The target is ribosomal-protein-serine acetyltransferase from Planifilum.

Target sequence: MLTIPVDRCTQLRLLEMSHAQAMFRLVASNRDHLRPWLPWVDRMRVESDAENYILRSLGRFSAGTEAHFGIWFREMLAGSITVERIDAWNRVAEIGYWLGKEFVGKGIMRRSAAALIDYLIEKRAINRIEIRCTPANISSQAIPLSLGFRMEGTLREAAYLKGRFHDHLLFAITAEEWKRRKQGEEETQCLPAGGPSELPGR

Starting nanobody, numbered sequentially along the chain: QVQLQESGGGLVQAGGSLRLSCAASGSVSNFLSLTWYRQAPGKQREWVATMDGPGDISYASSVEGRFTLSRDNAKNTVYLQMNSLKPEDTAVYYCNLDGIFLKYWGQGTQVTVSS

Backbone model:
Amino acid sequence: MLTIPVDRCTQLRLLEMSHAQAMFRLVASNRDHLRPWLPWVDRMRVESDAENYILRSLGRFSAGTEAHFGIWFREMLAGSITVERIDAWNRVAEIGYWLGKEFVGKGIMRRSAAALIDYLIEKRAINRIEIRCTPANISSQAIPLSLGFRMEGTLREAAYLKGRFHDHLLFAITAEEWKRRKQGEEETQCLPAGGPSELPGR
Amino acid sequence: QVQLQESGGGLVQAGGSLRLSCAASGSVSNFLSLTWYRQAPGKQREWVATMDGPGDISYASSVEGRFTLSRDNAKNTVYLQMNSLKPEDTAVYYCNLDGIFLKYWGQGTQVTVSS
């Protein structure tokens, strides 16, 4: 399956059926952490629900509409990063992500997002990457801000979550901006913990 | 799963015209480009023409001036108008969608140009 290297300790792996147990265990042990932003976590009650989630994800990958990656840190499933919407003609992709609570604060999501963005821009001809975050999810917002995204606006009542409507903040970066940002930075792999905050959700 | 259906092939005499269609089961805007290839018996597959998402089109020199790509977004269909056909244009014509992660192929449609 498709794998995107992040650093010496981390890689993105397209979700596949053999990941179902790891996915279920991670979600089940993190429900309270994830539930405020990810309503689907309460519907994943048994391992077969994770199998069905992965099967649907693979169907969307095959249809060319989405790509769902597990984030594997030191061979442990730490979370997920997903290409949630693709507009290939305008060369736009939207990404979303979450991380289990024990993996937060180690720079894992920032580096994982950077690797996926770099892959989409450099290898797959995407020009614009979008991230949508609710205003209350400060930790999710920290990722695009730390990567040099521009906050382009508020999408009023764009999210329905637990019986309420919430705004989305729209963050975006273009390929030119991304490449310019990278010119000033060279990074070693498997960096120490203590980077910008990384929390689940979108 | 994306499904592609080519149609519009057939038998035509030299100098005639045909219009091929490639209809996609999903929105064509989800793909970087659509390309027509052709393959004559005993020959390698040959690039014919490509339309990218913004609508830029390129043609193989062997067909330029005679073939025209166009699209109908409402029908998720791309057309190859083939004019001034020659016996050398005889082949199975395939459409291909180049996605962000995968490539998708149709089953092909036969074009036969008699002299």
């Amino acid at each position: 399956m498709l794998t995107i290297p992040v650093d010496r300790c981390t890689q993105l792996r397209l979700l596949e059926m053999s990941h179902a147990q790891a996915m279920f265990r991670l979600v089940a042990s993190n429900r309270d952490h994830l539930r405020p932003w990810l309503p689907w976590v309460d519907r994943m009650r048994v391992e077969s629900d994770a199998e069905n989630y992965i099967l649907r994800s693979l169907g969307r990958f095959s249809a060319g509409t989405e790509a769902h990656f597990g984030i594997w840190f030191r061979e442990m499933l730490a979370g997920s990063i997903t290409v949630e919407r693709i507009d290939a003609w305008n060369r736009v992709a939207e990404i979303g992500y979450w991380l289990g609570k024990e993996f937060v604060g180690k720079g894992i999501m920032r580096r994982s997002a950077a690797a996926l963005i770099d892959y989409l821009i450099e290898k797959r001809a995407i020009n614009r990457i979008e991230i949508r975050c609710t205003p209350a999810n400060i930790s999710s917002q920290a990722i695009p801000l730390s990567l040099g995204f521009r906050m382009e606006g508020t999408l009023r009542e764009a999210a329905y979550l637990k019986g309420r409507f919430h705004d989305h903040l729209l963050f975006a970066i273009t390929a030119e901006e991304w490449k310019r940002r990278k010119q000033g930075e060279e990074e070693t792999q498997c960096l120490p913990a203590g980077g910008p905050s990384e929390l689940p959700g979108r | 799963q994306v499904q592609l259906q080519e149609s519009g092939g057939g038998l035509v005499q030299a100098g005639g015209s045909l219009r091929l269609s490639c209809a996609a089961s999903g929105s064509v805007s989800n793909f970087l480009s659509l390309t027509w290839y052709r393959q004559a018996p005993g020959k390698q597959r040959e690039w014919v023409a490509t339309m990218d998402g913004p609508g830029d089109i390129s043609y193989a020199s062997s067909v330029e001036g005679r073939f025209t790509l166009s699209r109908d977004n409402a029908k998720n269909t791309v057309y190859l108008q083939m004019n001034s056909l020659k016996p050398e244009d005889t082949a199975v014509y395939y459409c291909n969608l180049d996605g962000i992660f995968l490539k998708y192929w149709g089953q092909g449609t036969q074009v036969t140009v008699s002299s």

All structures here are generated by a model, and the effects on binding are predicted from them, not measured.

The first trial changes the binder's Ser29 to Phe, Ile100 to Asn and Phe101 to Leu. Ser29 makes backbone hydrogen bonds with target Ala88 and Trp89, while the other two rest on a largely hydrophobic patch including target Phe61, Ile86, Leu120 and Ile126. Against the target, this form is predicted to perform far worse than the starting design. It cannot be placed reliably, perhaps because a polar amide suits that patch poorly.

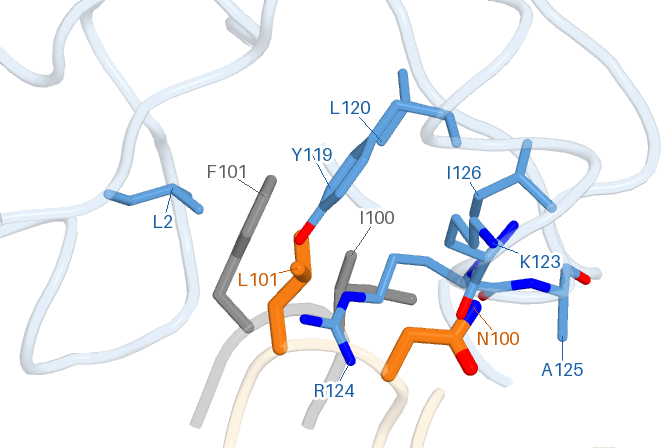
Phe101 to Leu and Ile100 to Asn, overlaid on the starting pose, with old side chains gray, new ones orange and target residues, including Leu120 and Ile126, blue. Only one of the repeated predictions is pictured each time, with dashes for its possible hydrogen bonds; the description keeps to bonds found in a majority of the models.

Trial 2 changes Leu32 to Tyr, Ser33 to Arg and Leu102 to Val. The leucines touch target Ala125 and Phe61 respectively; the serine has no steady partner. In silico, these substitutions should raise affinity, and the variant becomes the current lead. Tyr32 adds target Ala88, Val102 keeps its partner and Arg33 stays unengaged. Binder Val28 and Ser29 lose their hydrogen bonds while Asn30 bonds to target Gly64 and Ile86, suggesting that CDR1 settles differently.

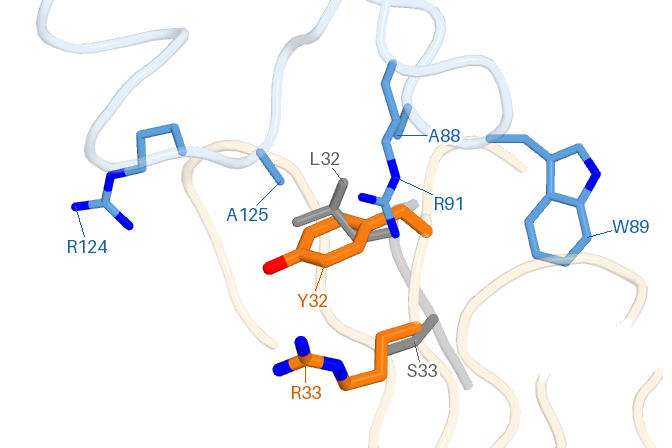
Leu32 to Tyr and Ser33 to Arg, with target Ala88, Trp89 and Ala125.

Trial 3 changes Ile100 to Val, Phe101 to Val and Lys103 to Trp. The first two pack around target Ile86, and the lysine has no lasting contact. Relative to the current lead, the result is a much poorer predicted binder. No dependable pose emerges; shrinking both neighbours may remove more packing than this design can spare.

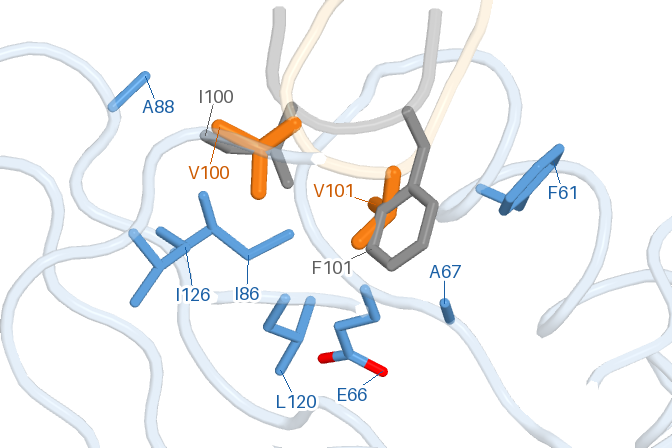
Phe101 to Val and Ile100 to Val, with target Phe61, Ile86 and Ile126.

Trial 4 changes Phe31 to Asn and Ile100 to Val. Phe31 grazes target Ala88 and Trp89, while Ile100 lies against target Ile86, Ala88, Arg124 and Ile126. Modelled in complex, the variant is seemingly a weaker binder. Asn31 remains peripheral, and Val100 gains a backbone hydrogen bond to target Arg124 but loses target Ala88. Binder Asn30 also lets go of target Ile86 and Ala88, which may contribute.

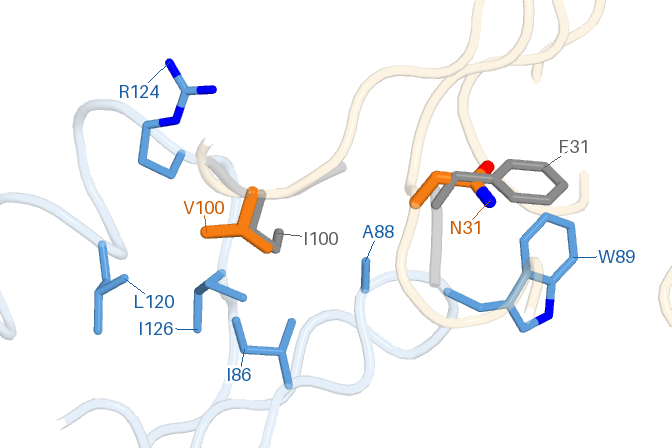
Ile100 to Val and Phe31 to Asn, with target Ile86, Ala88 and Trp89.

Trial 5 pairs Phe31 to Asn with Asp52 to Ile. Phe31 is only lightly engaged, but Asp52 forms a salt bridge with target Arg91. By prediction, the nanobody may well bind far less avidly. Its placement is uncertain, possibly because this lead relies on a charge pair that isoleucine cannot form.

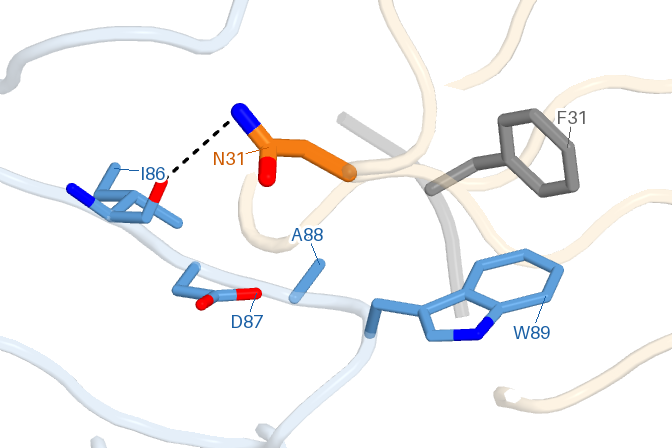
Phe31 to Asn, with target Asp87, Ala88 and Trp89.

Trial 6 combines Phe31 to Asn, Asp52 to Ile and Ile100 to Val, at sites facing target Trp89, Arg91 and Ile86 respectively. In simulations, the variant is predicted to bind far less favorably than the current lead. It lacks a settled pose, and since only Asp52 to Ile separates it from trial 4, the missing salt bridge is a likely cause.

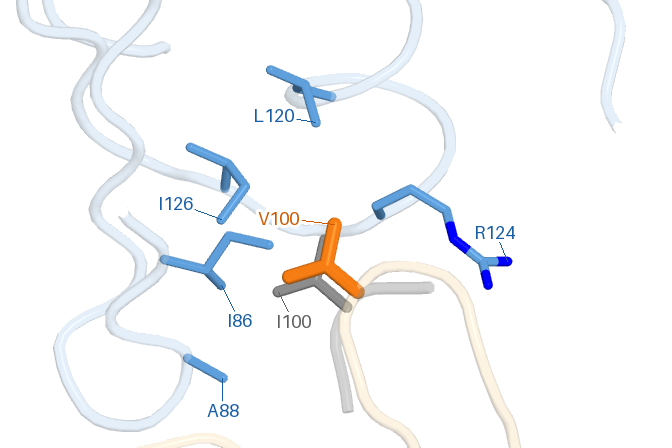
Ile100 to Val, with target Ile86, Arg124 and Ile126.

Trial 7 combines Phe31 to Asn, Gly99 to Leu and Ile100 to Val. Gly99 has no steady contact, while the other two both lie by target Ala88. This form is predicted to perform better and becomes the current lead. Leu99 packs against target Gly64, and Asn31 now hydrogen-bonds to target Asp87 and the backbone of Ala88 and Trp89. Only Leu99 distinguishes this from trial 4, so it earns the credit in this setting, perhaps by steadying a flexible loop and helping CDR1 reseat.

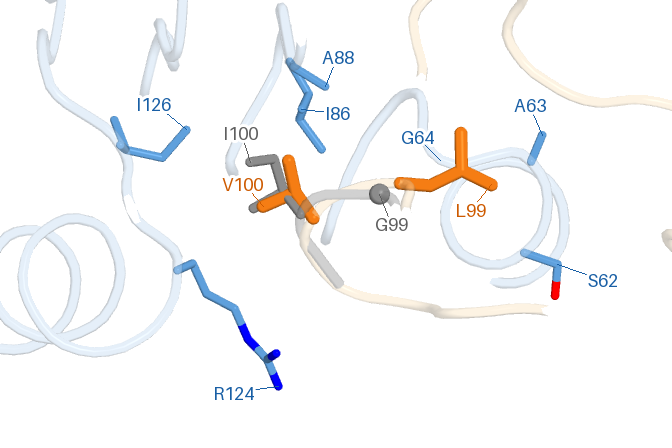
Ile100 to Val and Gly99 to Leu, with target Gly64, Ile86 and Arg124.

Trial 8 changes Ser27 to Asp, Leu99 to Val and Phe101 to Tyr. Ser27 brushes target Ala63, Leu99 covers target Gly64, and Phe101 sits among target Phe61, Val83, Ile86 and Leu120. In silico, the set should lower affinity sharply. No reliable pose results; tyrosine's hydroxyl may be costly to bury in so nonpolar a pocket.

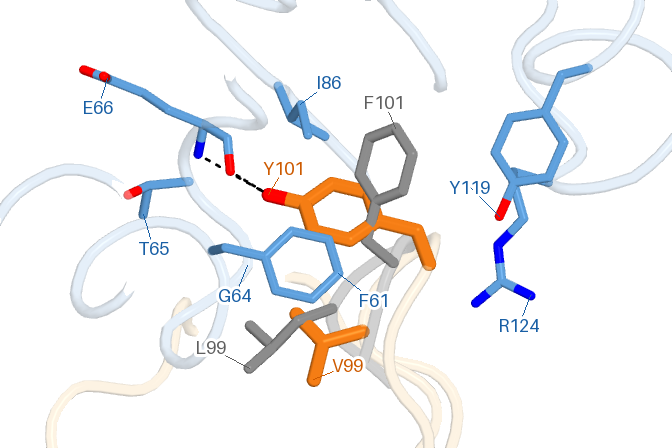
Phe101 to Tyr and Leu99 to Val, with target Phe61, Gly64 and Ile86.

Trial 9 changes Ser29 to Pro and Phe101 to Tyr. Ser29 bonds backbone to backbone with target Ala63, and Phe101 occupies the hydrophobic pocket. Relative to the current lead, the pair makes a far poorer predicted binder. The interface is unresolved, and either could be responsible: proline restricts the backbone, and tyrosine again adds a hydroxyl.

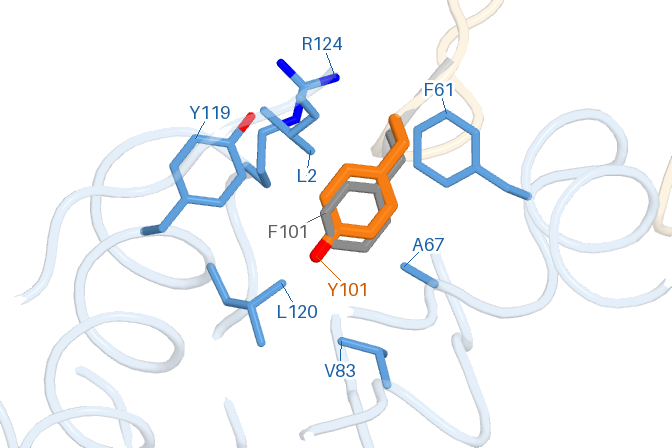
Phe101 to Tyr, with target Phe61, Val83 and Leu120.

Trial 10 changes Ser27 to His, Tyr32 to Ile and Leu99 to Tyr. The old residues respectively skim target Ala63, make a backbone hydrogen bond to target Trp89 and rest on target Gly64. The modelled variant is seemingly a much weaker binder. With no trustworthy pose, contacts cannot explain the loss.

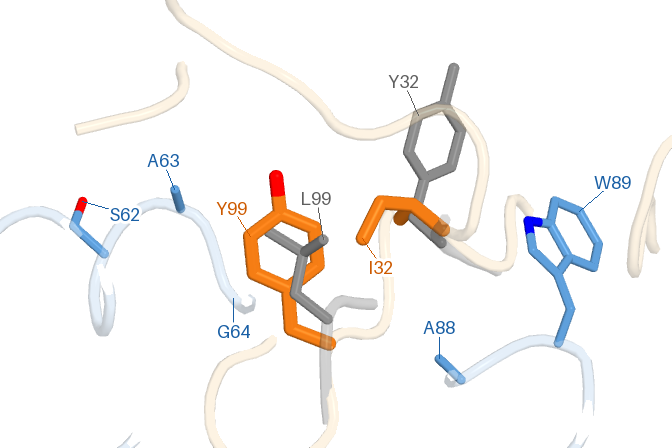
Leu99 to Tyr and Tyr32 to Ile, with target Gly64, Ala88 and Trp89.

Trial 11 changes Arg33 to Tyr and Phe101 to Trp. Arg33 lies near the like charge of target Arg91, and Phe101 fills the pocket by target Val83. The model suggests that the nanobody may well bind much less avidly. It finds no clear placement; tryptophan's bulk could outweigh any relief from repulsion.

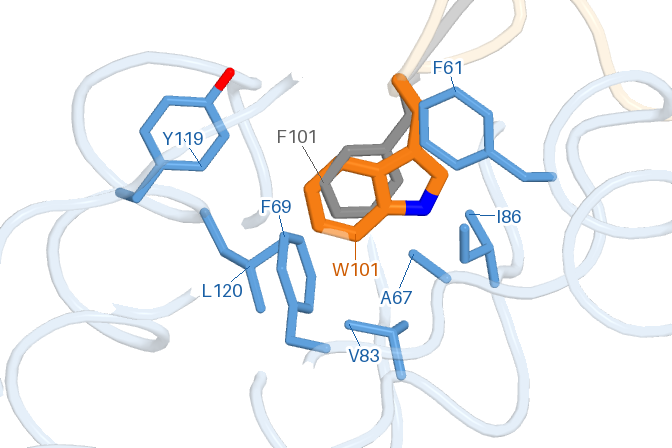
Phe101 to Trp, with target Phe61, Phe69 and Val83.

Trial 12 changes Asn31 to Ile, Leu99 to Ile and Tyr104 to His. Asn31 hydrogen-bonds to target Asp87, Ala88 and Trp89, Leu99 meets target Gly64, and Tyr104 bonds to the backbone of target Ser62. From simulations, the variant is expected to bind far less favorably. Its pose is indeterminate, plausibly in part because isoleucine cannot replace the amide's hydrogen bonds.

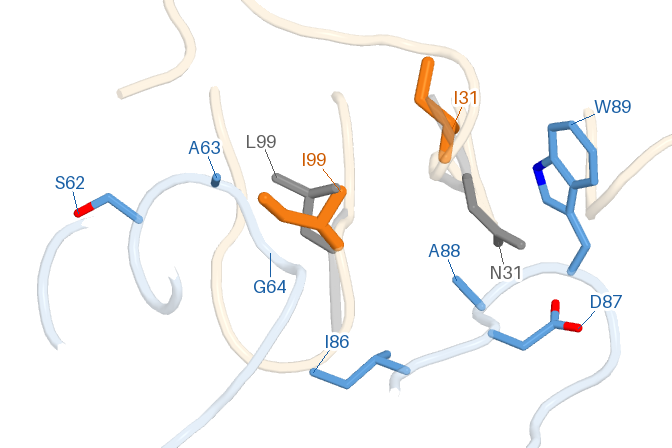
Asn31 to Ile and Leu99 to Ile, overlaid on the current lead's pose, with target Gly64, Asp87 and Trp89.

Trial 13 changes Asp52 to Ile and Phe101 to Val. Asp52 now only grazes target Trp89 and Arg91, while Phe101 reaches across the pocket to target Tyr119 and Leu120. This form is predicted to perform better and becomes the current lead. Ile52 packs against target Trp89 and bonds to it through the backbone, while Val101 retains target Phe61, Ala67 and Ile86. Binder Arg33 gains hydrogen bonds to the backbone of target Ala88, Arg124 and Ala125. Both substitutions appeared in earlier losses; they may fit now because the salt bridge is already gone and Asn31 and Leu99 lend support.

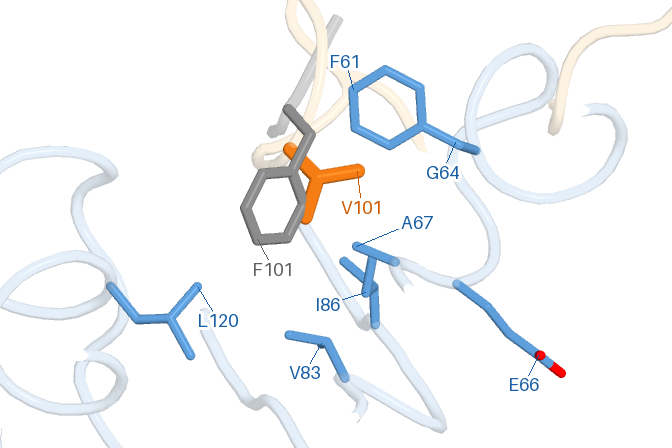
Phe101 to Val, with target Phe61, Ala67 and Ile86.

Trial 14 changes Ser29 to Val, Arg33 to Met and Val102 to Met. Ser29 bonds to target Ala63, Arg33 holds the target backbone as just described, and Val102 touches target Phe61. Relative to the current lead, this is a far poorer predicted binder. No firm pose is found, and losing arginine's hydrogen-bond donors is one plausible reason.

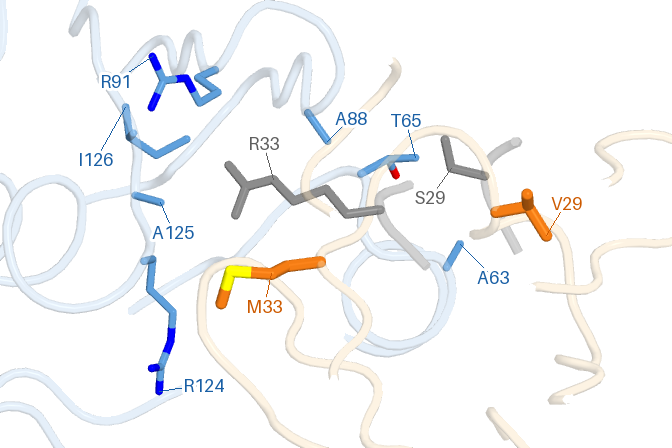
Arg33 to Met and Ser29 to Val, with target Ala63, Ala88 and Ala125.

Trial 15 changes Ser27 to Lys and Lys103 to Trp. Ser27 skims target Ser62 and Ala63, and Lys103 sits near the positive charge of target Arg124. The modelled variant is seemingly no different as a binder and is not kept. Trp103 packs against that arginine, which gains a salt bridge with binder Asp98. Binder Arg33 loses its bonds to target Ala88 and Ala125, possibly cancelling the gain.

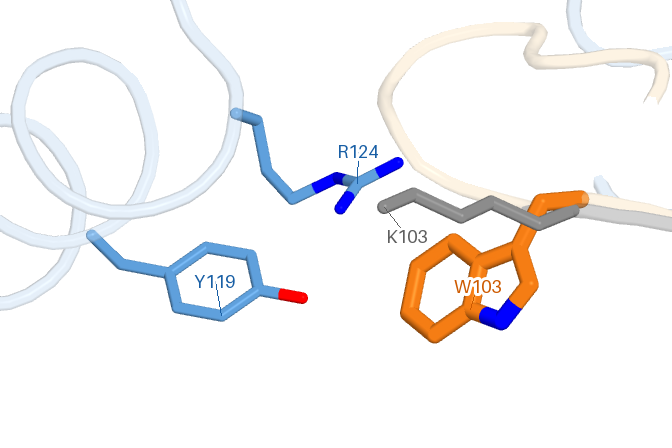
Lys103 to Trp, with target Tyr119 and Arg124.

Trial 16 changes Ser27 to Lys and Val28 to Ile, both at sites in glancing contact with target Ala63. By prediction, the nanobody may well bind just as before, so the current lead stays. Both new residues remain on the fringe, which probably explains the lack of effect.

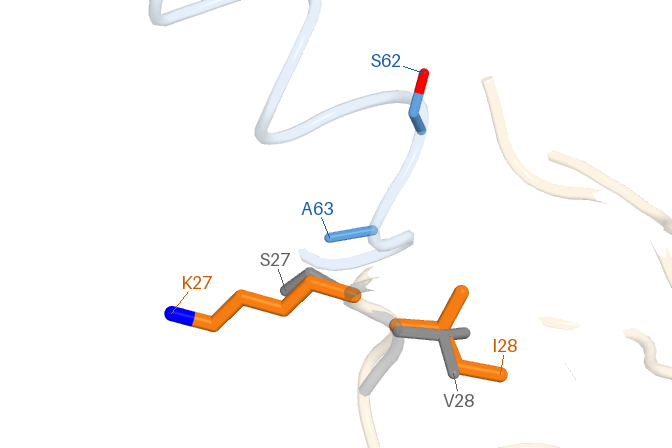
Ser27 to Lys and Val28 to Ile, with target Ser62 and Ala63.

Trial 17 changes Val28 to Ile and Lys103 to Trp, replacing residues near target Ala63 and Arg124 respectively. In simulations, the variant is predicted to bind more favorably, and it becomes the current lead. Each new side chain packs against its neighbour, and binder Asp98 again bridges to target Arg124, though binder Ile52 loses its packing against target Trp89. Neither substitution helped alongside Lys27, so they may need each other, or that lysine may have offset their benefit.

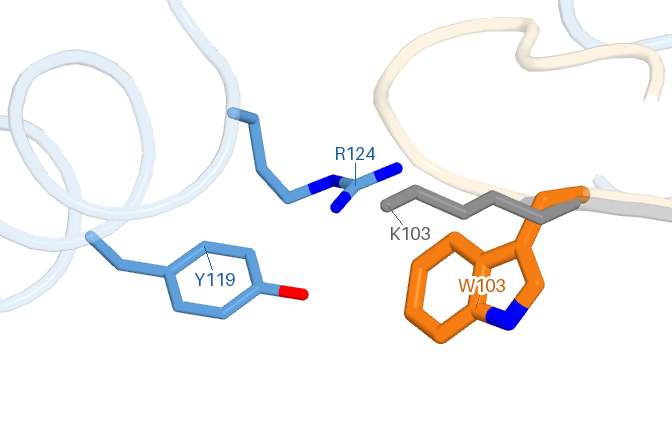
Lys103 to Trp, with target Tyr119 and Arg124.

Trial 18 changes Asn31 to Gly and Gly53 to Ala. Asn31 grips target Asp87, Ala88 and Trp89, while Gly53 only brushes that tryptophan. This form is predicted to perform worse than the current lead. Ala53 gains packing against target Trp89, but Gly31 hardly engages and binder Arg33 loses bonds to target Ala88 and Ala125. An added methyl group apparently cannot repay the lost polar network.

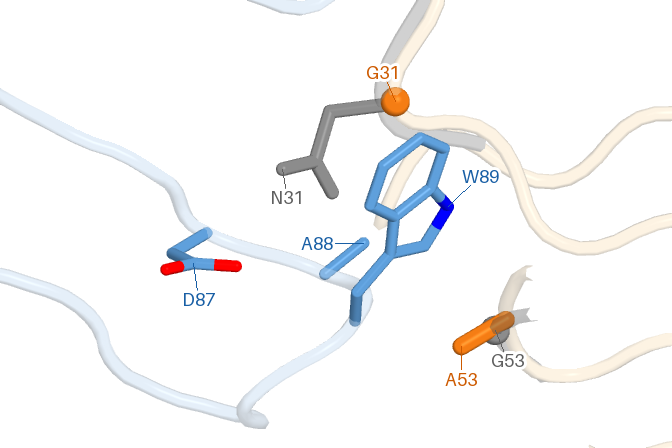
Asn31 to Gly and Gly53 to Ala, with target Asp87, Ala88 and Trp89.

The best design overall comes from trial 17. It carries Ile28, Asn31, Tyr32, Arg33, Ile52, Leu99, Val100, Val101, Val102 and Trp103, has a confidently modelled interface, and is predicted to bind far better than the start.

Final sequence: QVQLQESGGGLVQAGGSLRLSCAASGSISNNYRLTWYRQAPGKQREWVATMIGPGDISYASSVEGRFTLSRDNAKNTVYLQMNSLKPEDTAVYYCNLDLVVVWYWGQGTQVTVSS

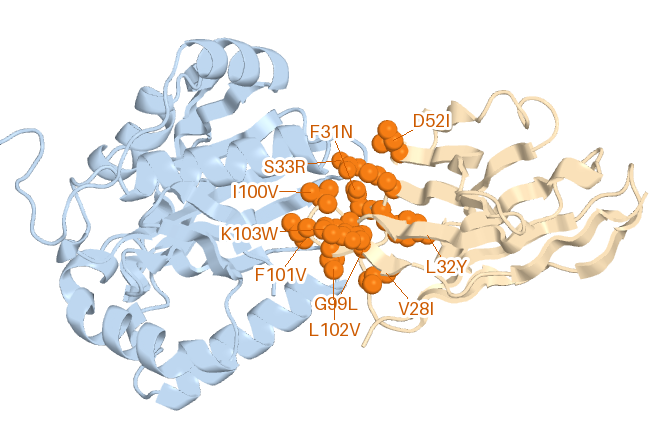
The final complex, with the target pale blue, the binder pale orange and side chains that differ from the start as orange spheres.

Against this target, the predictions favor a hydrophobic CDR3, with Leu99 over target Gly64 and compact valines at binder positions 100 to 102 on the patch around target Phe61 and Ile86. Beside them, target Arg124 suits the binder's aromatic Trp103 and acidic Asp98. In CDR1 they favor hydrogen-bonding side chains: Asn31 for target Asp87 to Trp89, and Arg33 for the backbone of target Ala88, Arg124 and Ala125. Binder Ile28, Ser29 and Tyr104 hold the edge at target Ser62 and Ala63.

The predictions discourage Tyr or Trp at binder position 101, Asn at 100, and replacing Asn31 or Arg33 once they are engaged, although each was tested only alongside other substitutions. Context matters too: Val100, Val101 and Ile52 are favored here only in designs that also carry Asn31 and Leu99.